Reshaping a nanobody against a sorbitol transporter subunit

A phenylalanine on a beta strand is the lone aromatic residue in the site considered here, where aliphatic side chains mingle with polar and acidic ones. It belongs to component IIA of a PTS family glucitol/sorbitol porter from Lactobacillus. Every structure and binding outcome below was computed, and none was measured.

Target sequence: MKWKAKILEVGKQAIDPRENIIIMFGNNATDELMNVSVIQEFDKDNSLDNFIFEKGDQVKINDHLYKALGAGRLVADDMKEMGHVTLVFIDQVPEQLMKNAIYLQKSDEETIPNFKVNDEIEYIHGEELN

Starting nanobody: QVQLAESGGGLVQPGGSLRLSCSASGGIFDALMIGWYRQAPGKQRELVASIFIAVPNRTNYADSVKGRFTISRDNVEKRVYLEMNNLKPEDTAVYYCNAIKGLNEYWGQGTQVTVSS

Predicted structure:
């Protein structure tokens, strides 16, 4: 199953290349949340009612595919309710997961994504079809 | 249903220090973001500092307070602090705790900070 979103806005303080965290939010976020978030809008045909995401799933940002090392227990609910998830780019998952985070595998040599308006993100549960 | 409580305000001489504290009924750590705002007489309320609770070490500061003020959280006491050092008369204001929980925004009633010789 796949849920595809387009980036509508990138908050002024949403991306810092020295950090490994990007906050995703739907277009109903408060002004303060918008300032620190990347705003995503899902396709109308991709209902979030069935959204599920867990370890071993994948996130595709433009042409780059990230393997999920872990996902917090509230990610599905926060995505359905607010379009919200925190993306954490890391090579080793911590013992305790943040409830609202997806942990995506990234080597130390890679930079975090630099989202632009009209970029695409896909949340992929299960094996990706060829 | 969320009630915010600020403490730690008061009168201090220039160059002094104060530590503000914010707590919330219903758990401050259920919030997505906690911020400190201030409003001086005749001025608009302005952001002083903010911290994103759900991720470690994500903080923002107004330029006027960078290097003097520090926002932090205490996971054991479940509080957010604003440590204010090297205080100046222009820091005199009512300081408000603000919480963003889900899509809702909540404010405390404010605590007065007065910096005067």
């Amino acid at each position: 199953m796949k849920w595809k979103a387009k980036i509508l806005e990138v908050g002024k303080q949403a991306i810092d290349p020295r950090e490994n965290i990007i906050i995703m939010f739907g277009n109903n976020a408060t002004d303060e949340l918008m300032n620190v978030s990347v705003i995503q809008e899902f396709d109308k045909d991709n209902s979030l009612d069935n959204f599920i995401f867990e370890k071993g799933d994948q996130v595709k940002i433009n042409d780059h595919l990230y393997k999920a090392l872990g996902a917090g227990r509230l990610v599905a609910d926060d995505m359905k309710e607010m379009g919200h998830v925190t993306l954490v780019f890391i090579d080793q998952v911590p013992e305790q997961l943040m409830k609202n985070a997806i942990y995506l595998q990234k080597s130390d040599e890679e930079t975090i994504p630099n989202f632009k308006v009209n970029d695409e993100i896909e949340y992929i549960h299960g094996e990706e079809l060829n | 249903q969320v009630q915010l409580a600020e403490s730690g305000g008061g009168l201090v001489q220039p160059g002094g220090s104060l530590r503000l504290s914010c707590s919330a009924s219903g758990g401050i750590f259920d919030a997505l973001m906690i911020g400190w705002y201030r409003q001086a007489p005749g001025k608009q309320r302005e952001l002083v500092a903010s911290i994103f609770i759900a991720v470690p070490n994500r903080t923002n500061y107004a330029d006027s307070v960078k290097g003097r003020f520090t926002i932090s959280r205490d996971n054991v006491e479940k509080r957010v602090y604003l440590e204010m050092n090297n205080l100046k008369p222009e820091d005199t204001a009512v300081y408000y705790c603000n919480a963003i929980k889900g899509l809702n925004e909540y404010w405390g009633q404010g605590t007065q900070v007065t910096v005067s010789s």

Numbering runs sequentially along each chain, without an antibody scheme. Each candidate was made from the best design so far, called the baseline, and compared with it. Swapped residues always belong to the nanobody, and their contact partners to the target.

The first candidate, Phe52Val/Gly102Lys, changed CDR2 and CDR3 of a starting design too uncertainly placed to assign contacts. It scored above the start and became the baseline. Val52 rested on target Val36, while Lys102 formed a salt bridge with target Glu81 and lay against Met82. Lysine's charged tip and hydrocarbon stem plausibly suit that pair, though either swap could have brought the gain.

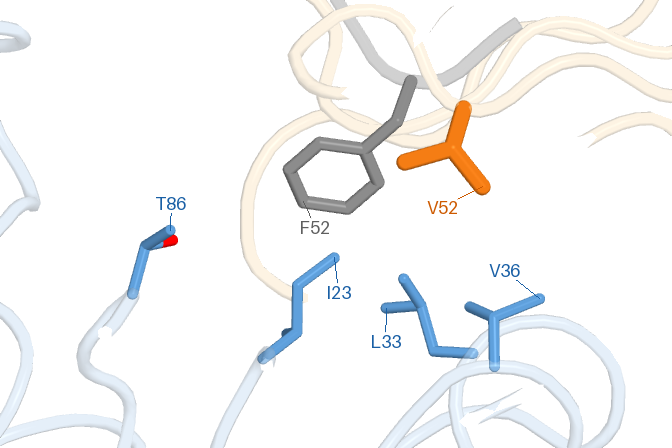
Phe52Val near target Ile23, Leu33, Val36 and Thr86, with the old side chain gray, the new one orange and target residues blue. Here and below, any dashes link polar atoms that lie close in one sampled model; the description keeps to bonds found in a majority of the models.

Met33His/Lys102Arg altered that lysine and a CDR1 methionine lying against target Glu32, Leu33 and Val36. It was predicted to bind far worse, and no reliable pose emerged. Arginine kept the positive charge, so either its shape or the loss of the flexible methionine may have been costly.

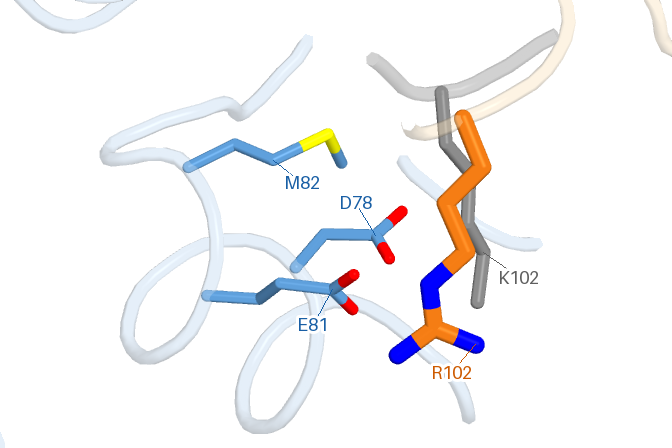
Lys102Arg laid onto the baseline's pose, with target Asp78, Glu81 and Met82.

Arg58Lys replaced a CDR2 arginine that hydrogen-bonded to the backbone of target Gln13, Ala14, Ile21 and Val36, paired with Glu19 and leaned on Val36. The swap was predicted to strengthen binding and was kept. Lysine retained the salt bridge, the packing and the bond to Gln13. The contacts do not explain why fewer hydrogen bonds fared better.

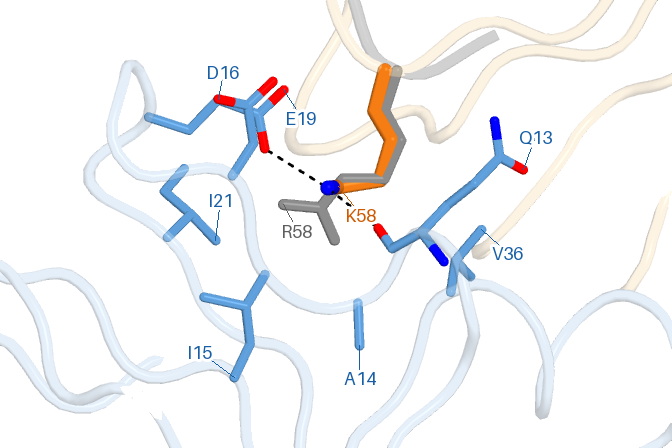
Arg58Lys among target Gln13, Ala14, Glu19, Ile21 and Val36.

In Met33Arg/Val55Asn, the outgoing methionine touched target Glu32, and the CDR2 valine touched Glu19 and Ile21. This candidate scored far below the baseline and could not be placed with confidence. Both swaps put polar groups near a partly hydrophobic surface, a possible cause that cannot be pinned on either one.

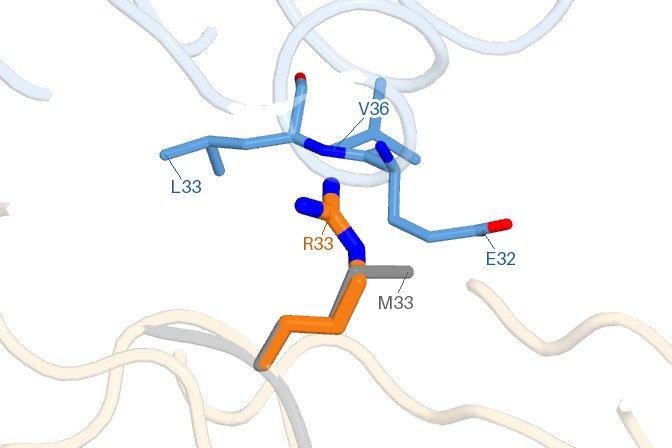
Met33Arg laid onto the baseline's pose, with target Glu32, Leu33 and Val36.

Lys102Phe changed only the residue engaging target Glu81 and Met82. Predicted binding weakened sharply, again without a dependable pose. A phenyl ring can pack against methionine but cannot form a salt bridge, which suggests that hydrophobic contact alone was insufficient here.

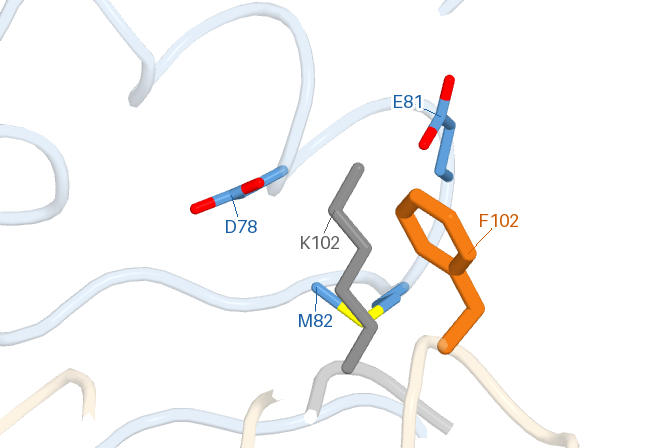
Lys102Phe beside target Asp78, Glu81 and Met82.

Ala54Glu lengthened a CDR2 residue that only grazed target Ile21 and Met98. It outperformed the baseline in silico and was carried forward. Glu54 packed against Met98, although nanobody Leu32 lost touch with target His84. The longer side chain probably reached surface that alanine could not.

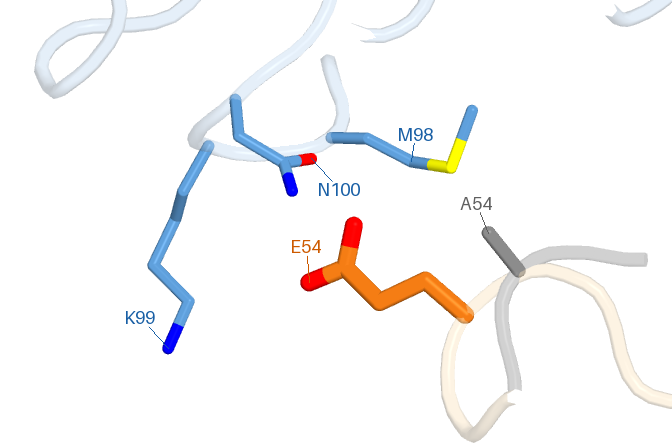
Ala54Glu near target Met98, Lys99 and Asn100.

Next came Phe29Ser/Leu32Ile in CDR1, where the phenylalanine had no lasting contact and the leucine sat on target Phe25 and Leu33. The pair was superior by the score, and both swaps stayed. Ser29 made no steady contact either, and Ile32 kept the leucine's partners. Nanobody Glu54 gained a hydrogen bond to target His84 but approached the like-charged Asp78, while two other CDR2 contacts lapsed. A small shift in pose may have helped, but the contacts give no clear reason.

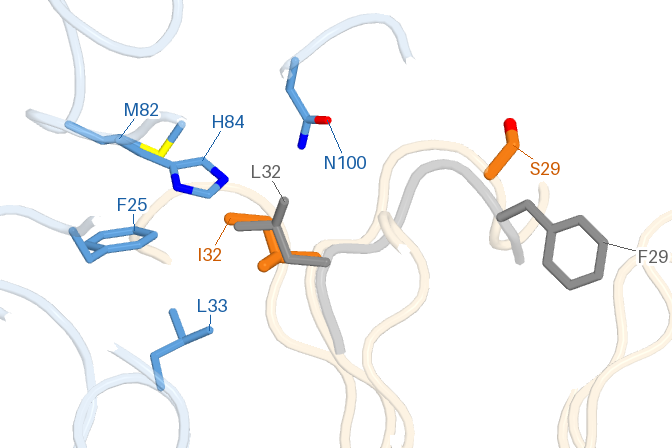
Leu32Ile and Phe29Ser, with target Phe25, Leu33, Met82, His84 and Asn100.

Ile100Gln exchanged a CDR3 residue nestled against target Thr30 and Leu33. It was predicted to bind worse. Glutamine kept both contacts and added a hydrogen bond to Thr30, so in this baseline the bond may not have repaid the cost of partly burying an amide.

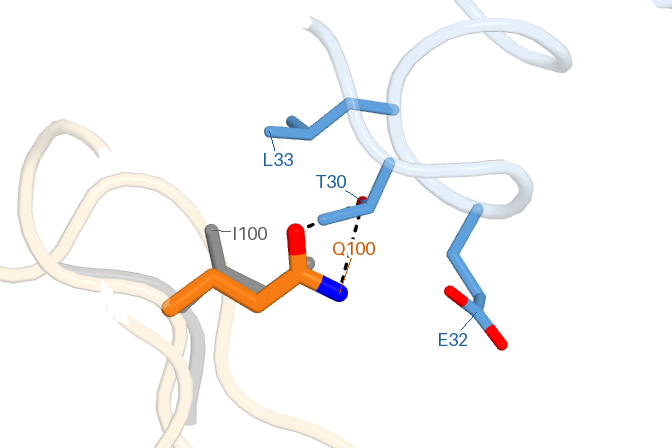
Ile100Gln beside target Thr30, Glu32 and Leu33.

Ile100Thr/Leu103Ile changed the same isoleucine and a CDR3 leucine touching target Phe25, Asn28 and Met82. The candidate underperformed in silico. Thr100 only brushed Thr30 and Leu33, and Ile103 no longer reached Phe25. Thinner packing at either position could account for the decline.

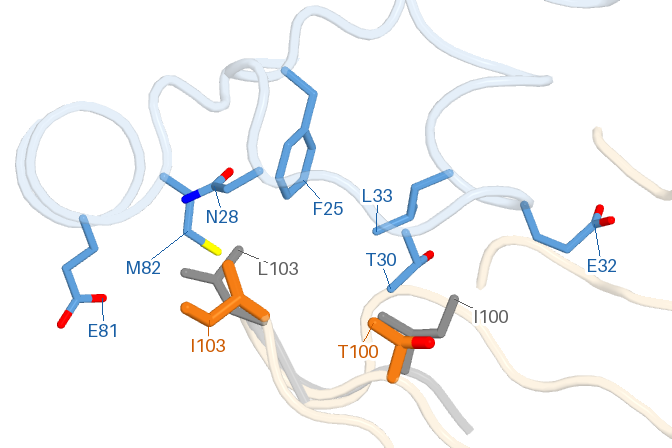
Leu103Ile and Ile100Thr, with target Phe25, Asn28, Thr30, Leu33 and Met82.

With Ile100Leu/Lys102Gly, the residues in play were those on target Thr30 and Leu33 and on Glu81 and Met82. The result fell far below the baseline's score. Leu100 held only Leu33, and Gly102 scarcely met the target. Nanobody Asp30 gained a salt bridge to target Lys99, which apparently could not offset the missing Glu81 bridge and lost packing.

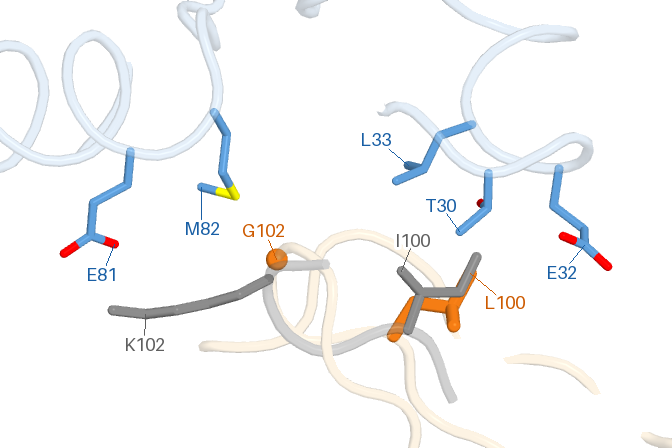
Ile100Leu and Lys102Gly, with target Thr30, Glu32, Leu33, Glu81 and Met82.

Val55Ile/Lys102Tyr replaced the lysine at target Glu81 along with a valine now resting on Ile21, Thr86 and Met98. It was far inferior by the score. Ile55 lay on Ile21 and Ile23, and Tyr102 on Asp78, Met82 and His84. As with phenylalanine, a ring seemed a poor substitute for the charged lysine, though Ile55 may share the blame.

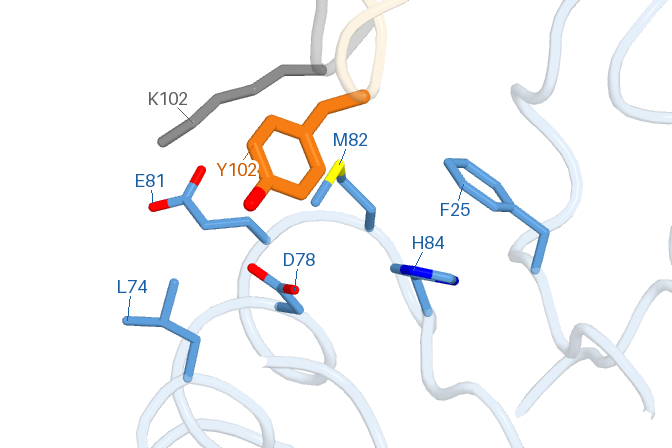
Lys102Tyr among target Phe25, Asp78, Glu81, Met82 and His84.

Ile32Ala/Pro56Met shortened the residue covering target Phe25 and Leu33 and replaced a CDR2 proline at the fringe of Ile21 and Met98. Binding was predicted to be much weaker. Met56 packed on Met98, but Ala32 made no lasting contact. Uncovering the hydrophobic patch is a likely cause, and losing proline's rigidity is another.

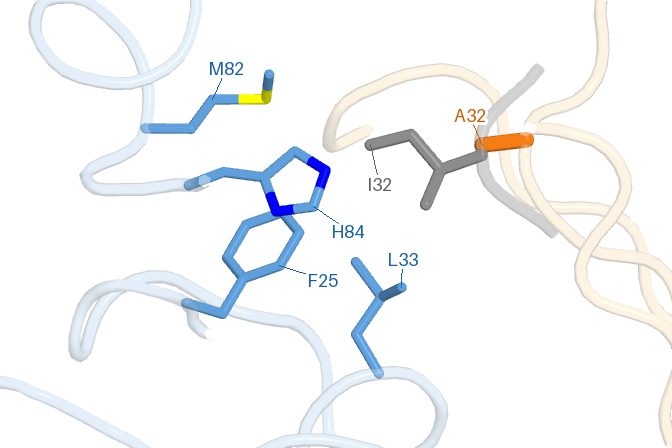
Ile32Ala near target Phe25, Leu33, Met82 and His84.

Ala31Leu/Glu105Gln changed a CDR1 and a CDR3 residue, neither in steady contact with the target. It scored above the baseline and took its place. Leu31 remained free, while Gln105 settled against target Thr30. Removing a negative charge near target Glu32 may have helped, although the swaps were not tested separately.

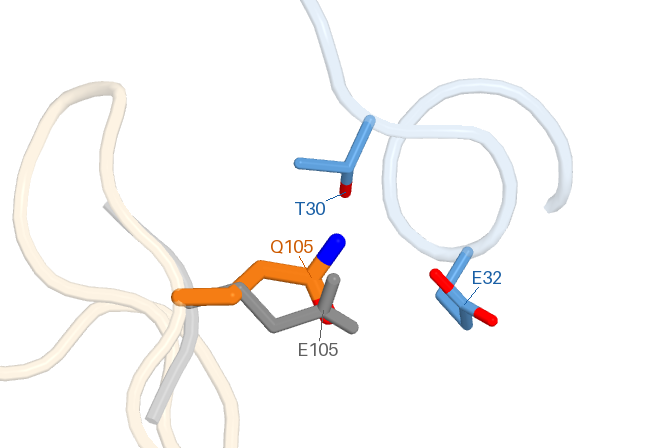
Glu105Gln beside target Thr30 and Glu32.

In Pro56Ser/Lys58Arg, the proline had rested on target Ile21, and the lysine had engaged the Gln13 backbone, Glu19 and Ile23. The pair underperformed by a wide margin in silico. Ser56 lost contact, and Arg58 added backbone hydrogen bonds but left Ile23. Nanobody residues 100 and 105 also lost their packing on target Thr30. The earlier preference for lysine fits this result, but a loosened CDR2 could too.

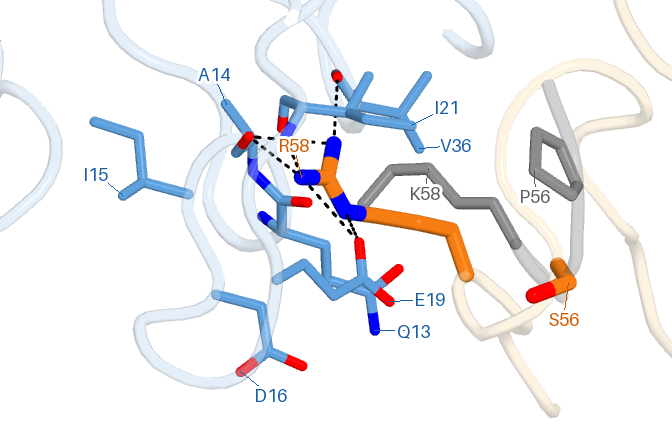
Lys58Arg and Pro56Ser, with target Gln13, Ala14, Glu19, Ile21 and Val36.

Asn57Thr/Ile100Gln combined a CDR2 position lacking steady contacts with the isoleucine on target Thr30 and Leu33. It was predicted to bind better, and both swaps were adopted. Thr57 skimmed target Glu19, and Gln100 hydrogen-bonded to Thr30. Nanobody Glu54 left target Asp78 and His84 for a salt bridge with Lys99, and framework Asn60 bonded to target Asn35. Since Ile100Gln alone had scored lower, the gain probably depended on Thr57 or on the intervening swaps at 31 and 105.

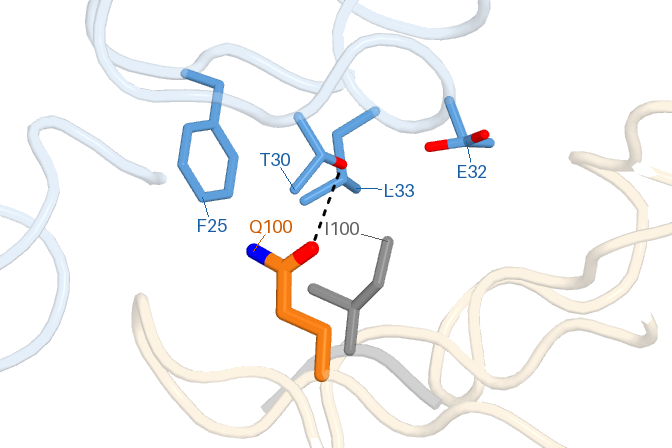
Ile100Gln with target Phe25, Thr30, Glu32 and Leu33.

Gln100Thr/Lys102Gly replaced the partners of target Thr30 and Glu81. The candidate was inferior by the score. Thr100 merely grazed target Leu33, and Gly102 grazed Met82. Both were presumably too short to keep the polar contacts.

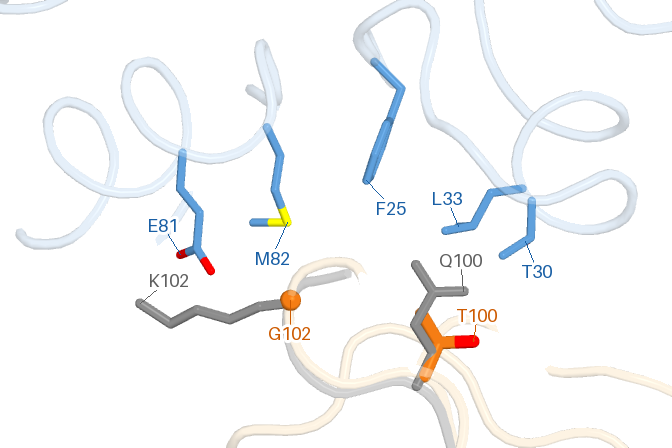
Gln100Thr and Lys102Gly, with target Phe25, Thr30, Leu33, Glu81 and Met82.

Ile32Leu/Gln100Asn made conservative swaps in the residue on target Phe25, Leu33 and Met82 and the one bonded to Thr30. It was predicted to weaken binding. Leu32 kept the same partners and Asn100 kept the hydrogen bond, but framework bonds from Tyr37 to target Glu32 and from Asn60 to target Asn35 disappeared. Small changes of shape may have shifted the wider interface.

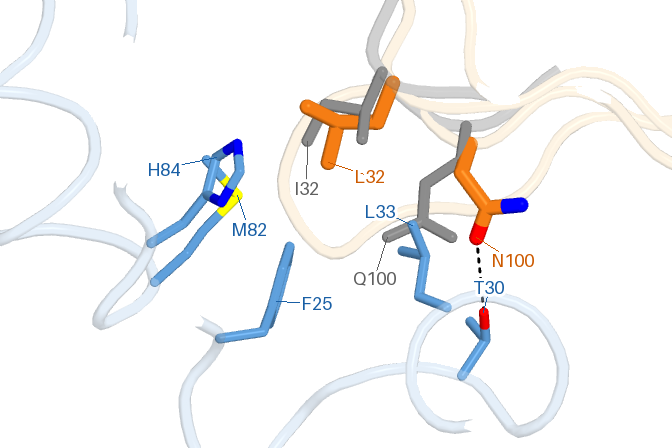
Ile32Leu and Gln100Asn, with target Phe25, Thr30, Leu33, Met82 and His84.

Gln100Leu/Gln105Arg altered two glutamines, the first bonded to target Thr30 and the second just reaching it. It scored about level with the baseline and was not adopted. Leu100 packed on Thr30 and Leu33, and Arg105 paired with target Glu32, while the Thr30 hydrogen bond and nanobody Glu54's bridge to target Lys99 were lost. Gains and losses may have cancelled.

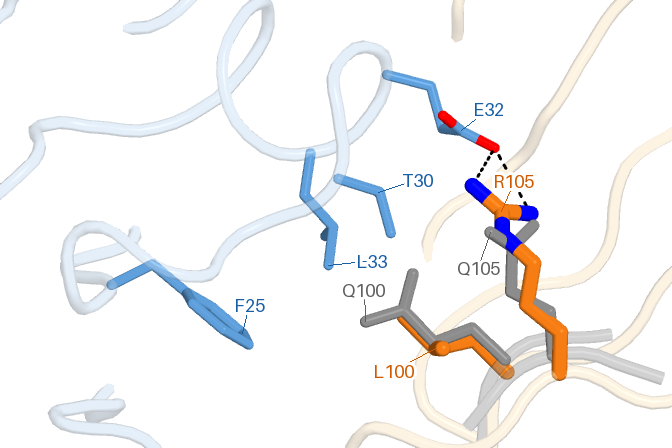
Gln100Leu and Gln105Arg, with target Phe25, Thr30, Glu32 and Leu33.

The best design overall carried Phe29Ser/Ala31Leu/Leu32Ile/Phe52Val/Ala54Glu/Asn57Thr/Arg58Lys/Ile100Gln/Gly102Lys/Glu105Gln. It was predicted to bind far better than the start, with a confidently modelled interface.

Final nanobody: QVQLAESGGGLVQPGGSLRLSCSASGGISDLIMIGWYRQAPGKQRELVASIVIEVPTKTNYADSVKGRFTISRDNVEKRVYLEMNNLKPEDTAVYYCNAQKKLNQYWGQGTQVTVSS

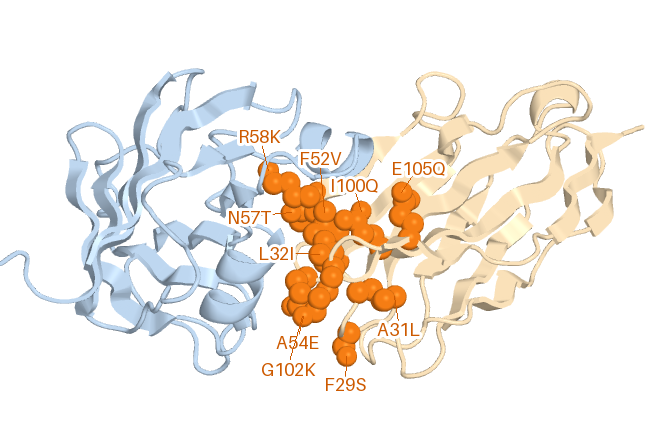
The final complex, with the target pale blue, the nanobody pale orange and side chains that differ from the start as orange spheres.

The predictions favored a hydrophobic core edged with matched charges. In the core, nanobody Ile32 covered target Phe25, Leu33 and Met82, with Met33 and Leu103 alongside, while nanobody Val52 and Val55 covered the strand surface at target Ile21 and Ile23. At the edge, the preferred residues were lysine at 102 for target Glu81, lysine at 58 for target Glu19, and glutamate at 54, which ended up joining nanobody Asp30 at target Lys99. Framework Tyr37, Leu47 and Asn60 met the target helix bearing Glu32 and Asn35. Position 100 seemed to need enough length to reach target Thr30, with the choice between amide and hydrocarbon depending on its surroundings.

The predictions argued most directly against phenylalanine at 102 and arginine at 58. Evidence from paired swaps also discouraged other replacements of Lys102, shrinking Ile32, making Met33 or Val55 polar, and giving up Pro56. Extra hydrogen bonds alone did not ensure better predicted binding.